The target is an ImmA/IrrE family metallo-endopeptidase from Bacillota.

Target sequence: MINLIDYLWGYAERHGIRCIWFDGSPDEEPYSRLAKYNSKEILVNINWKHANLLPFKVGHITGHLEHNDNHLNEELLKFDRDKIEKNADLYAAGLISGYALKNGFNFTTYRELYFKFGIPLYLLNC

Starting binder: MKKFGLFFEFLEKVAEFLSKDESLKPEKREEARKILKKFREARKKAKRNGENVESDLIQLFNELARFMSAIDIPFELVVFFLNSL

Computed backbone of the complex, before any changes:
């Protein structure tokens, strides 16, 4: 069984997004950048303090890159920022749900979703 | 109206989408509609005296996932489609 971060990493790479580990401080979040010739990259902090959320963060950033959110001007982003972030969150949660489906998991609690699959609690609670 | 966490609000929309998807056989659309109805019942339960619906929502997630596996639609594609709207 492939683990969750490898699943999301592979998904991003199949969609033309290169994922690269970096060795940052615990507070440094994963982030995206456009490299030479507009190639899309996700920089993933191996030491990030929220390790259980690494797969979710990769999926979230993949969602932004798939929707080309990084090309929106600042005025457009202010107008739709909340929707854009919500859509990226749901993109990640959907991919993680697909992983769970493919591996036959059956959940019983919100805590399992958070700790085992990295779905942030703010998406589960109102 | 009582709101669920965003993840479950989204799952309800997935069920609603599938219940109206004419590419599915009518009996499969009805299965999706039954799941959608259960989301609505969970919402009524949550509204009533603040009852905890955590287990109801988890069971609905599991049920929707099993349903989607049975109709051979990748969950990732539904997510992508709904996020394009």
């Amino acid at each position: 069984m492939i683990n969750l971060i490898d699943y999301l990493w592979g998904y991003a790479e199949r969609h033309g997004i290169r994922c690269i580990w970096f060795d940052g401080s615990p507070d440094e979040e994963p982030y995206s950048r456009l490299a030479k010739y507009n190639s899309k990259e996700i920089l993933v902090n191996i030491n990030w303090k929220h390790a259980n959320l690494l797969p979710f963060k990769v999926g979230h950033i993949t969602g932004h890159l798939e929707h080309n959110d990084n090309h929106l001007n600042e005025e457009l982003l202010k107008f739709d920022r909340d929707k854009i972030e919500k859509n990226a969150d749901l993109y990640a949660a959907g991919l993680i749900s697909g992983y769970a489906l493919k591996n036959g998991f059956n959940f019983t609690t919100y805590r399992e979703l958070y700790f085992k699959f990295g779905i942030p609690l703010y998406l589960l609670n109102c | 109206m009582k709101k669920f966490g965003l993840f479950f609000e989204f799952l309800e929309k997935v069920a609603e989408f599938l219940s109206k998807d004419e590419s599915l056989k009518p009996e499969k659309r009805e299965e999706a509609r039954k799941i959608l109805k259960k989301f609505r019942e969970a919402r009524k339960k949550a509204k009533r005296n603040g009852e905890n619906v955590e287990s109801d929502l988890i069971q609905l997630f599991n049920e929707l996932a099993r349903f989607m596996s049975a109709i051979d639609i990748p969950f990732e594609l539904v997510v992508f489609f709904l996020n394009s709207l």

All structures and binding effects described here were computed, not measured.

## Step 1: E54R/F61R

With E54R/F61R in binder helix 3, predicted binding was far weaker. E54 had rested against target Y110, and F61 against target S97 and F107. The variant could not be placed reliably. Putting a charge beside F107 may have been costly, but the two changes were not separated.

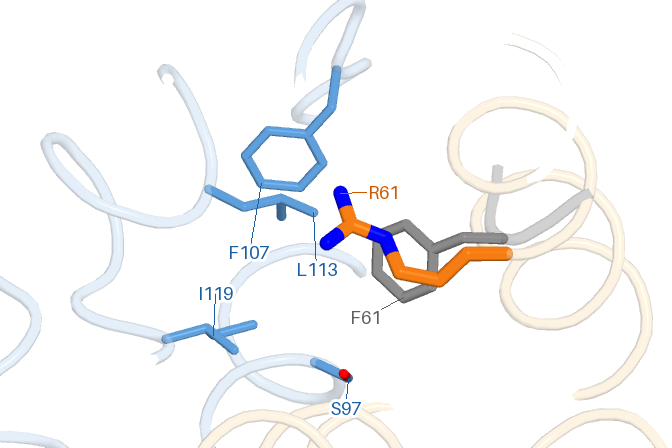
F61R overlaid on the earlier pose near target S97 and F107, with the old side chain gray, the new one orange and target residues blue. Each close-up shows one of several predicted models, with close polar atoms joined by dashes; the description keeps to bonds found in a majority of the models.

## Step 2: G5Y/N83E

G5Y/N83E was strongly disfavored by the calculation. Binder loop residue G5 had grazed target L123 through C126, while N83 in helix 4 hydrogen-bonded to the target's N87 backbone. No dependable pose emerged; either the added bulk or the new charge could have been responsible.

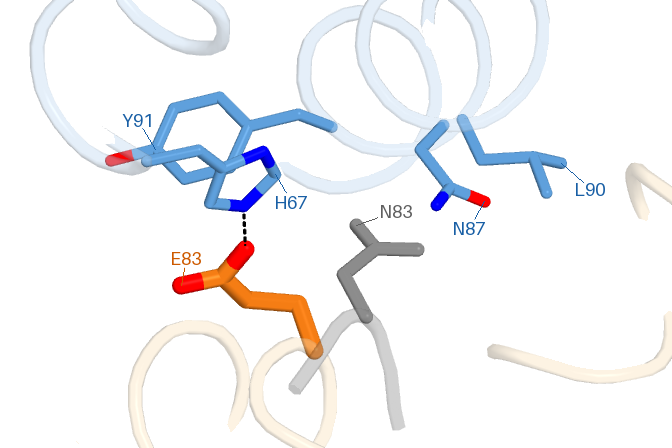
N83E with target H67, N87, L90 and Y91.

## Step 3: S69F

S69F in helix 3 left predicted binding about the same. The serine had touched target L101, and the ring also reached target K102, without evident benefit. The starting binder remained the current lead.

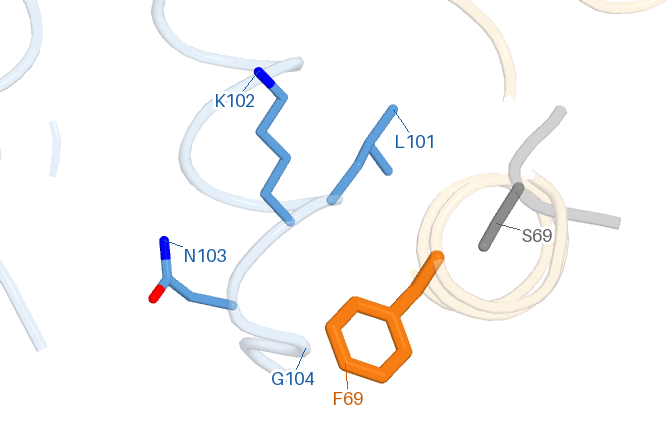
S69F beside target L101 and K102.

## Step 4: F8L

The modelled interface deteriorated with F8L. In helix 1, F8 had lain against target Y110 and L124. The leucine variant had no trustworthy pose, but a smaller, nonaromatic side chain plausibly covered that patch less well.

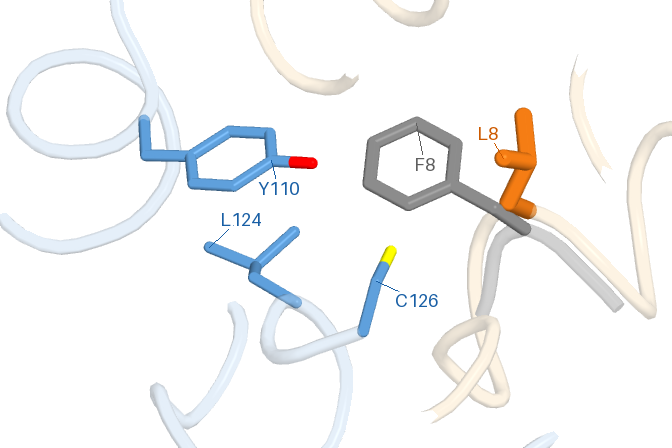
F8L near target Y110 and L124.

## Step 5: N83T

N83T was predicted to stabilize the complex, and it became the current lead. Asparagine had engaged only target N87. Threonine hydrogen-bonded to target H67 as well as N87, and touched target L90 and Y91, probably because it offers both a hydroxyl and a methyl group. Nearby, binder F80 gained contact with target E66 and H67.

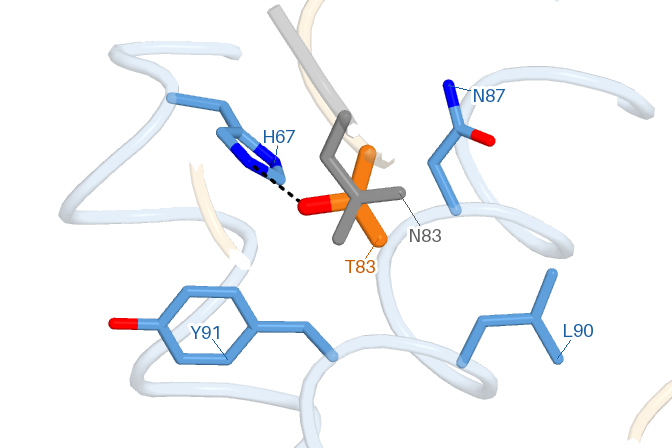
N83T among target H67, N87, L90 and Y91.

## Step 6: S69F

On the new lead, the predicted effect of S69F was negative. Serine and phenylalanine alike only brushed target L101, and binder T83 lost contact with target Y91. The ring apparently added nothing locally and may have disturbed the fit elsewhere.

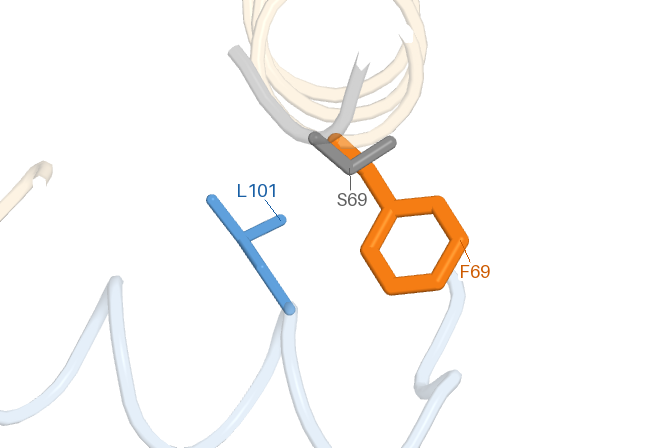
S69F next to target L101.

## Step 7: F8W

F8W made little difference to predicted binding and was not kept. Tryptophan retained the contacts with target Y110 and L124, reached L113, and added hydrogen bonds to Y110 and the L124 backbone. The site evidently accepted a larger aromatic group, though the extra contacts brought no clear gain.

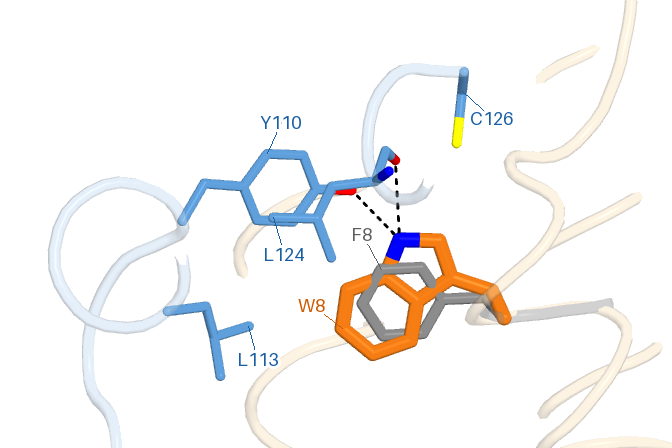
F8W with target Y110, L113 and L124.

## Step 8: F61L/V79N

The calculation favored F61L/V79N, and both changes were carried forward. Binder L61 kept target F107 but let go of S97. In helix 4, N79 gave up valine's contact with target G94, stayed against Y91 and hydrogen-bonded to its backbone. Binder F7 gained target L90 and G94, suggesting that the helices had settled differently. Neither change can be credited alone.

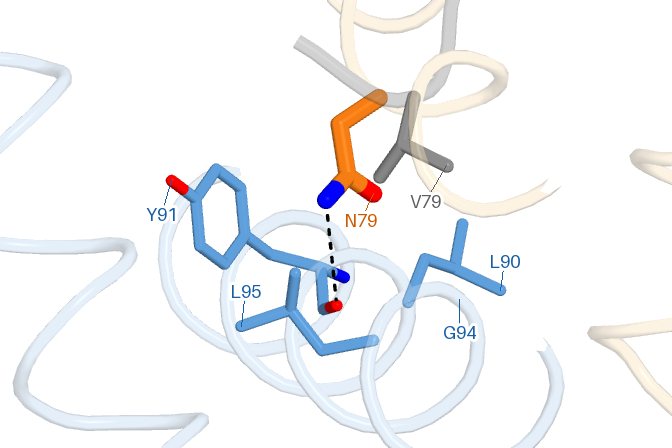
V79N beside target Y91 and G94.

## Step 9: K2F

Predicted binding was essentially unchanged by K2F, which was set aside. The lysine, in the binder's N-terminal loop, had scarcely reached target C126, and the phenylalanine found no lasting partner.

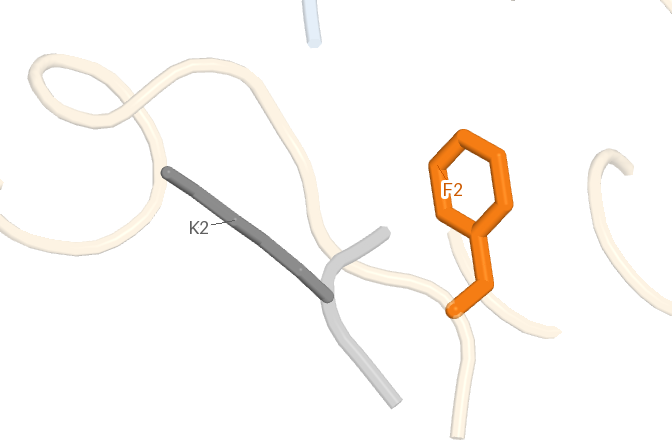
K2F, with the old binder overlaid on the new pose and no target residue close enough to draw.

## Step 10: L6A

L6A in helix 1 was about neutral in the calculation and was not adopted. Alanine lost leucine's side-chain contacts with target L90 and L123, but still touched K86 and kept the backbone hydrogen bond to L123. That main-chain link may have mattered more than side-chain size here.

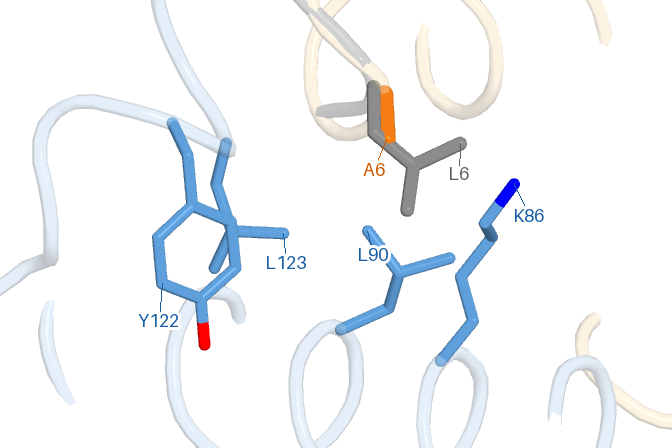
L6A with target K86, L90 and L123.

## Step 11: G5L

G5L was predicted to destabilize the complex severely. The glycine had skimmed target Y122 through C126, and the leucine variant could not be positioned with confidence. Together with step 2, this suggested either little room for a large side chain or a loop conformation that needs glycine.

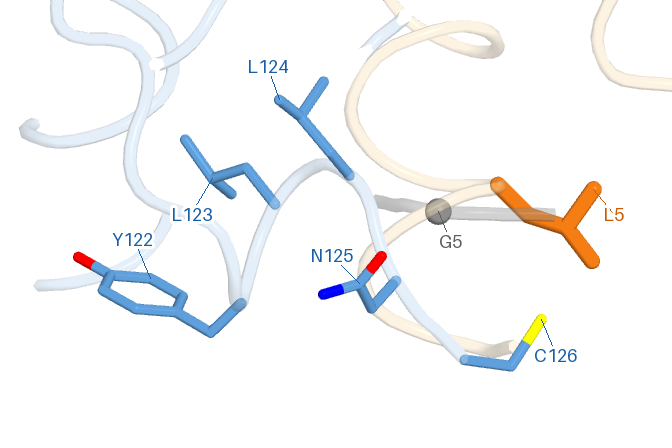
G5L alongside target Y122 through C126.

## Step 12: F8Y/E54R

For F8Y/E54R, predicted binding was much weaker. Binder Y8 preserved the contacts with target Y110 and L124. R54 still touched Y110, but lacked glutamate's hydrogen bond to its backbone and its contact with target T109. Binder F7 also lost target L90 and G94. The charge reversal, shared with step 1, was a suspect, although it was never tested alone.

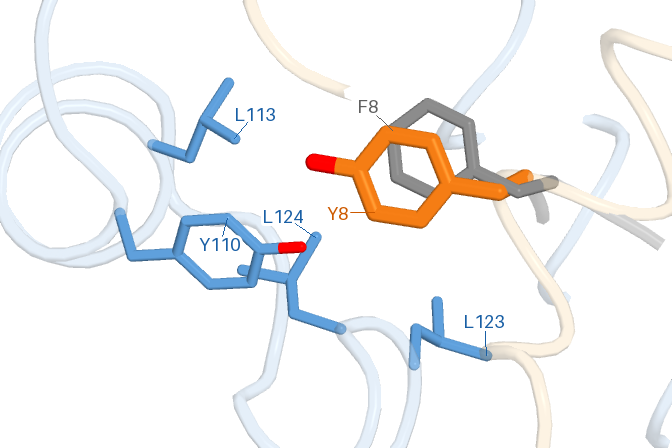
F8Y near target Y110 and L124.

## Step 13: F7L

F7L had a negative predicted effect. This helix 1 phenylalanine had spanned target L90, A93, G94, S97 and L123. Leucine held only L123, including the backbone hydrogen bond, and probably left the hydrophobic site underfilled.

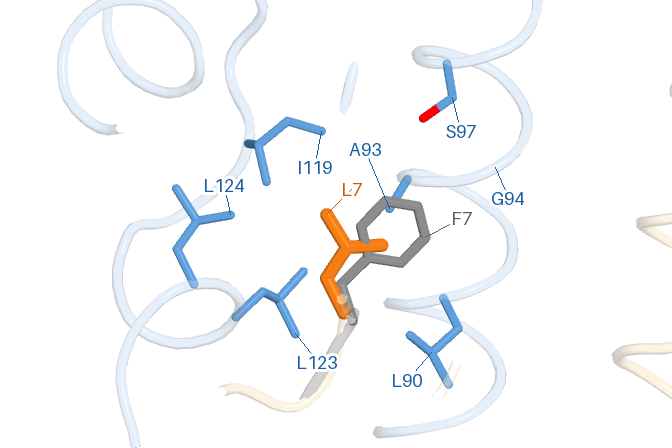
F7L among target L90, A93, G94, S97 and L123.

## Step 14: I58L

With I58L in helix 3, the modelled interface improved, and the variant became the current lead. Leucine kept isoleucine's contacts with target F107 through Y110 and added L113. Branching one carbon farther from the backbone likely helped it reach that residue, and leucine also suits a helix better.

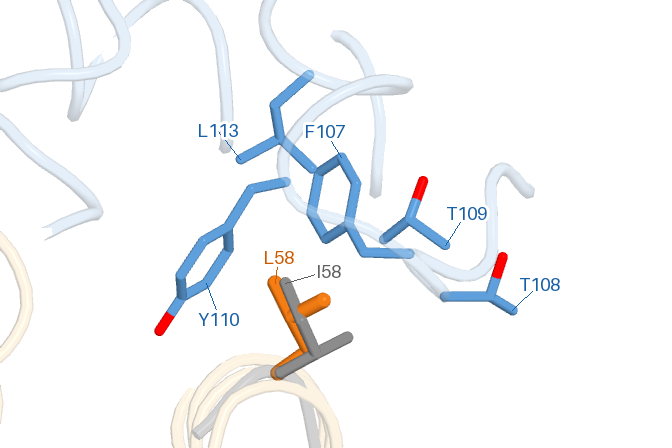
I58L against target F107 through Y110 and L113.

## Step 15: M1S/L6A

Predicted binding weakened with M1S/L6A. Neither residue at binder position 1 made persistent target contact. A6 kept the backbone hydrogen bond to target L123 but lost leucine's packing with K86, L90 and L123, and binder L58 lost target L113. Since L6A had been tolerated earlier, the cost could reflect M1S, the newer background or both.

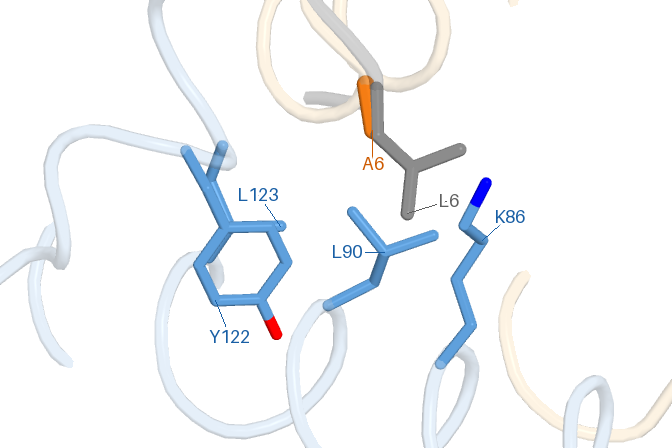
L6A near target K86, L90 and L123.

## Step 16: F7W

The calculation heavily disfavored F7W. Tryptophan kept target A93, L123 and L124, but traded L90, G94 and S97 for L113 and I119. Binder L82 also lost target L90 and Y91. With leucine seemingly too small, tryptophan looked too large to sit as phenylalanine had.

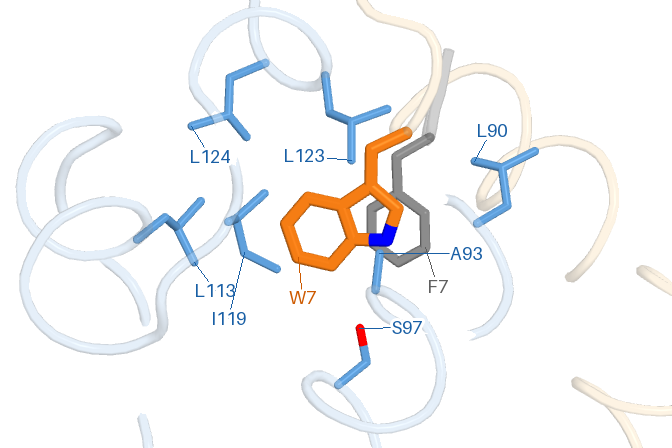
F7W with target L90, A93, S97, L113, I119 and L123.

## Step 17: A65L

A65L in helix 3 had no clear predicted effect and was left out. Alanine had only just reached target L101, whereas leucine settled against S97, L101 and F107. Binder F7 meanwhile lost target L90, G94 and S97, so the gains and losses may have cancelled.

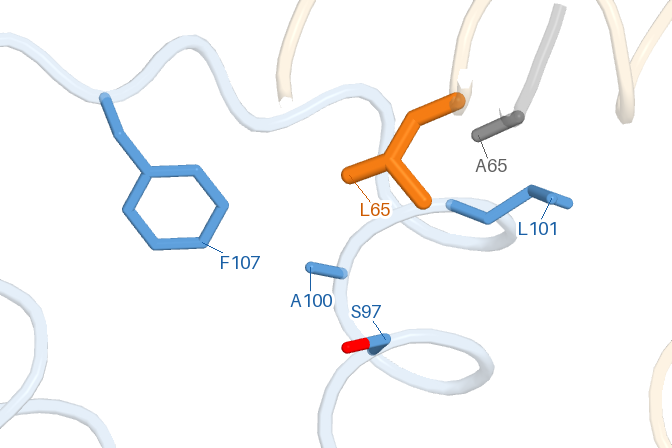
A65L among target S97, L101 and F107.

## Step 18: A65E

With A65E, predicted binding fell sharply. No reliable pose was obtained to compare with alanine's light touch on target L101. Because leucine had been tolerated, the likelier problem was a carboxylate facing the greasy target residues L101 and F107, rather than size.

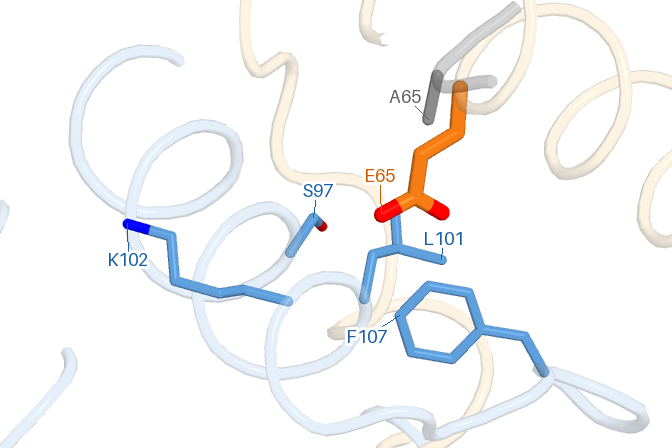
A65E overlaid on the earlier pose near target L101 and F107.

## Step 19: M1S/E76P

The modelled interface deteriorated markedly with M1S/E76P. Binder position 1 again had no stable contact. In helix 4, E76 had hydrogen-bonded to target Y7 and formed a salt bridge with target K102. Proline lost both, touching only Y11 and L95, and the pose shifted. Those losses, perhaps with a distorted helix, were the probable cause, though M1S could not be excluded.

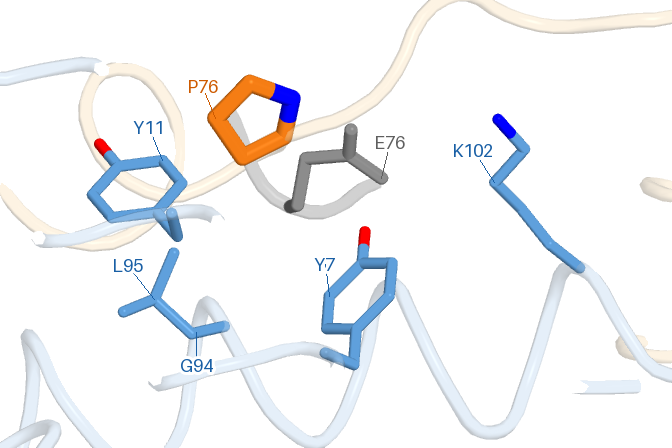
E76P with target Y7, Y11, L95 and K102.

## The final design

The best design was the lead from step 14, carrying I58L/F61L/V79N/N83T. Its predicted binding was far stronger than that of the starting binder, and its interface was modelled with confidence.

Final binder: MKKFGLFFEFLEKVAEFLSKDESLKPEKREEARKILKKFREARKKAKRNGENVESDLLQLLNELARFMSAIDIPFELVNFFLTSL

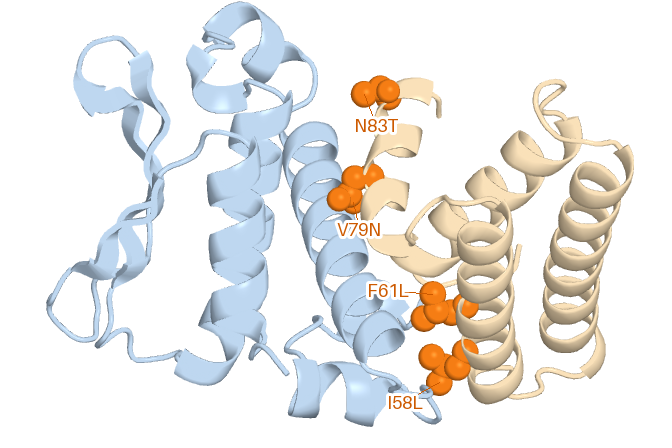
The final complex, with the target pale blue, the binder pale orange and the changed side chains as orange spheres.

## What the target wants

The predictions favored a hydrophobic center supplied by binder helix 1. Phenylalanine fitted best at position 7, between target L90, A93 and L123, while position 8 accepted phenylalanine or tryptophan against target Y110 and L124. Binder residues 6 and 7 also bonded through their backbones to target L123, and glycine was preferred just before them at position 5.

In helix 3, the calculation favored leucine at 58, reaching target L113, with a nonpolar residue at 61 against target F107. The best design kept polar anchors around this center: binder E54 to the target's Y110 backbone, binder N62 to target N106, and binder E76 to target Y7 and K102. In helix 4, threonine was favored at 83, and asparagine at 79 in combination with L61. However, the T83 contacts and the N79 hydrogen bond were not evident in the final model, so their structural explanation remained tentative.

The predictions argued against bulk at 5, a smaller or larger side chain at 7, leucine at 8 and glutamate at 65. Arginine at 54 or 61, glutamate at 83 and proline at 76 also looked risky, though each was tested only in a pair. Larger hydrophobic residues at 2, 65 or 69 brought no predicted gain.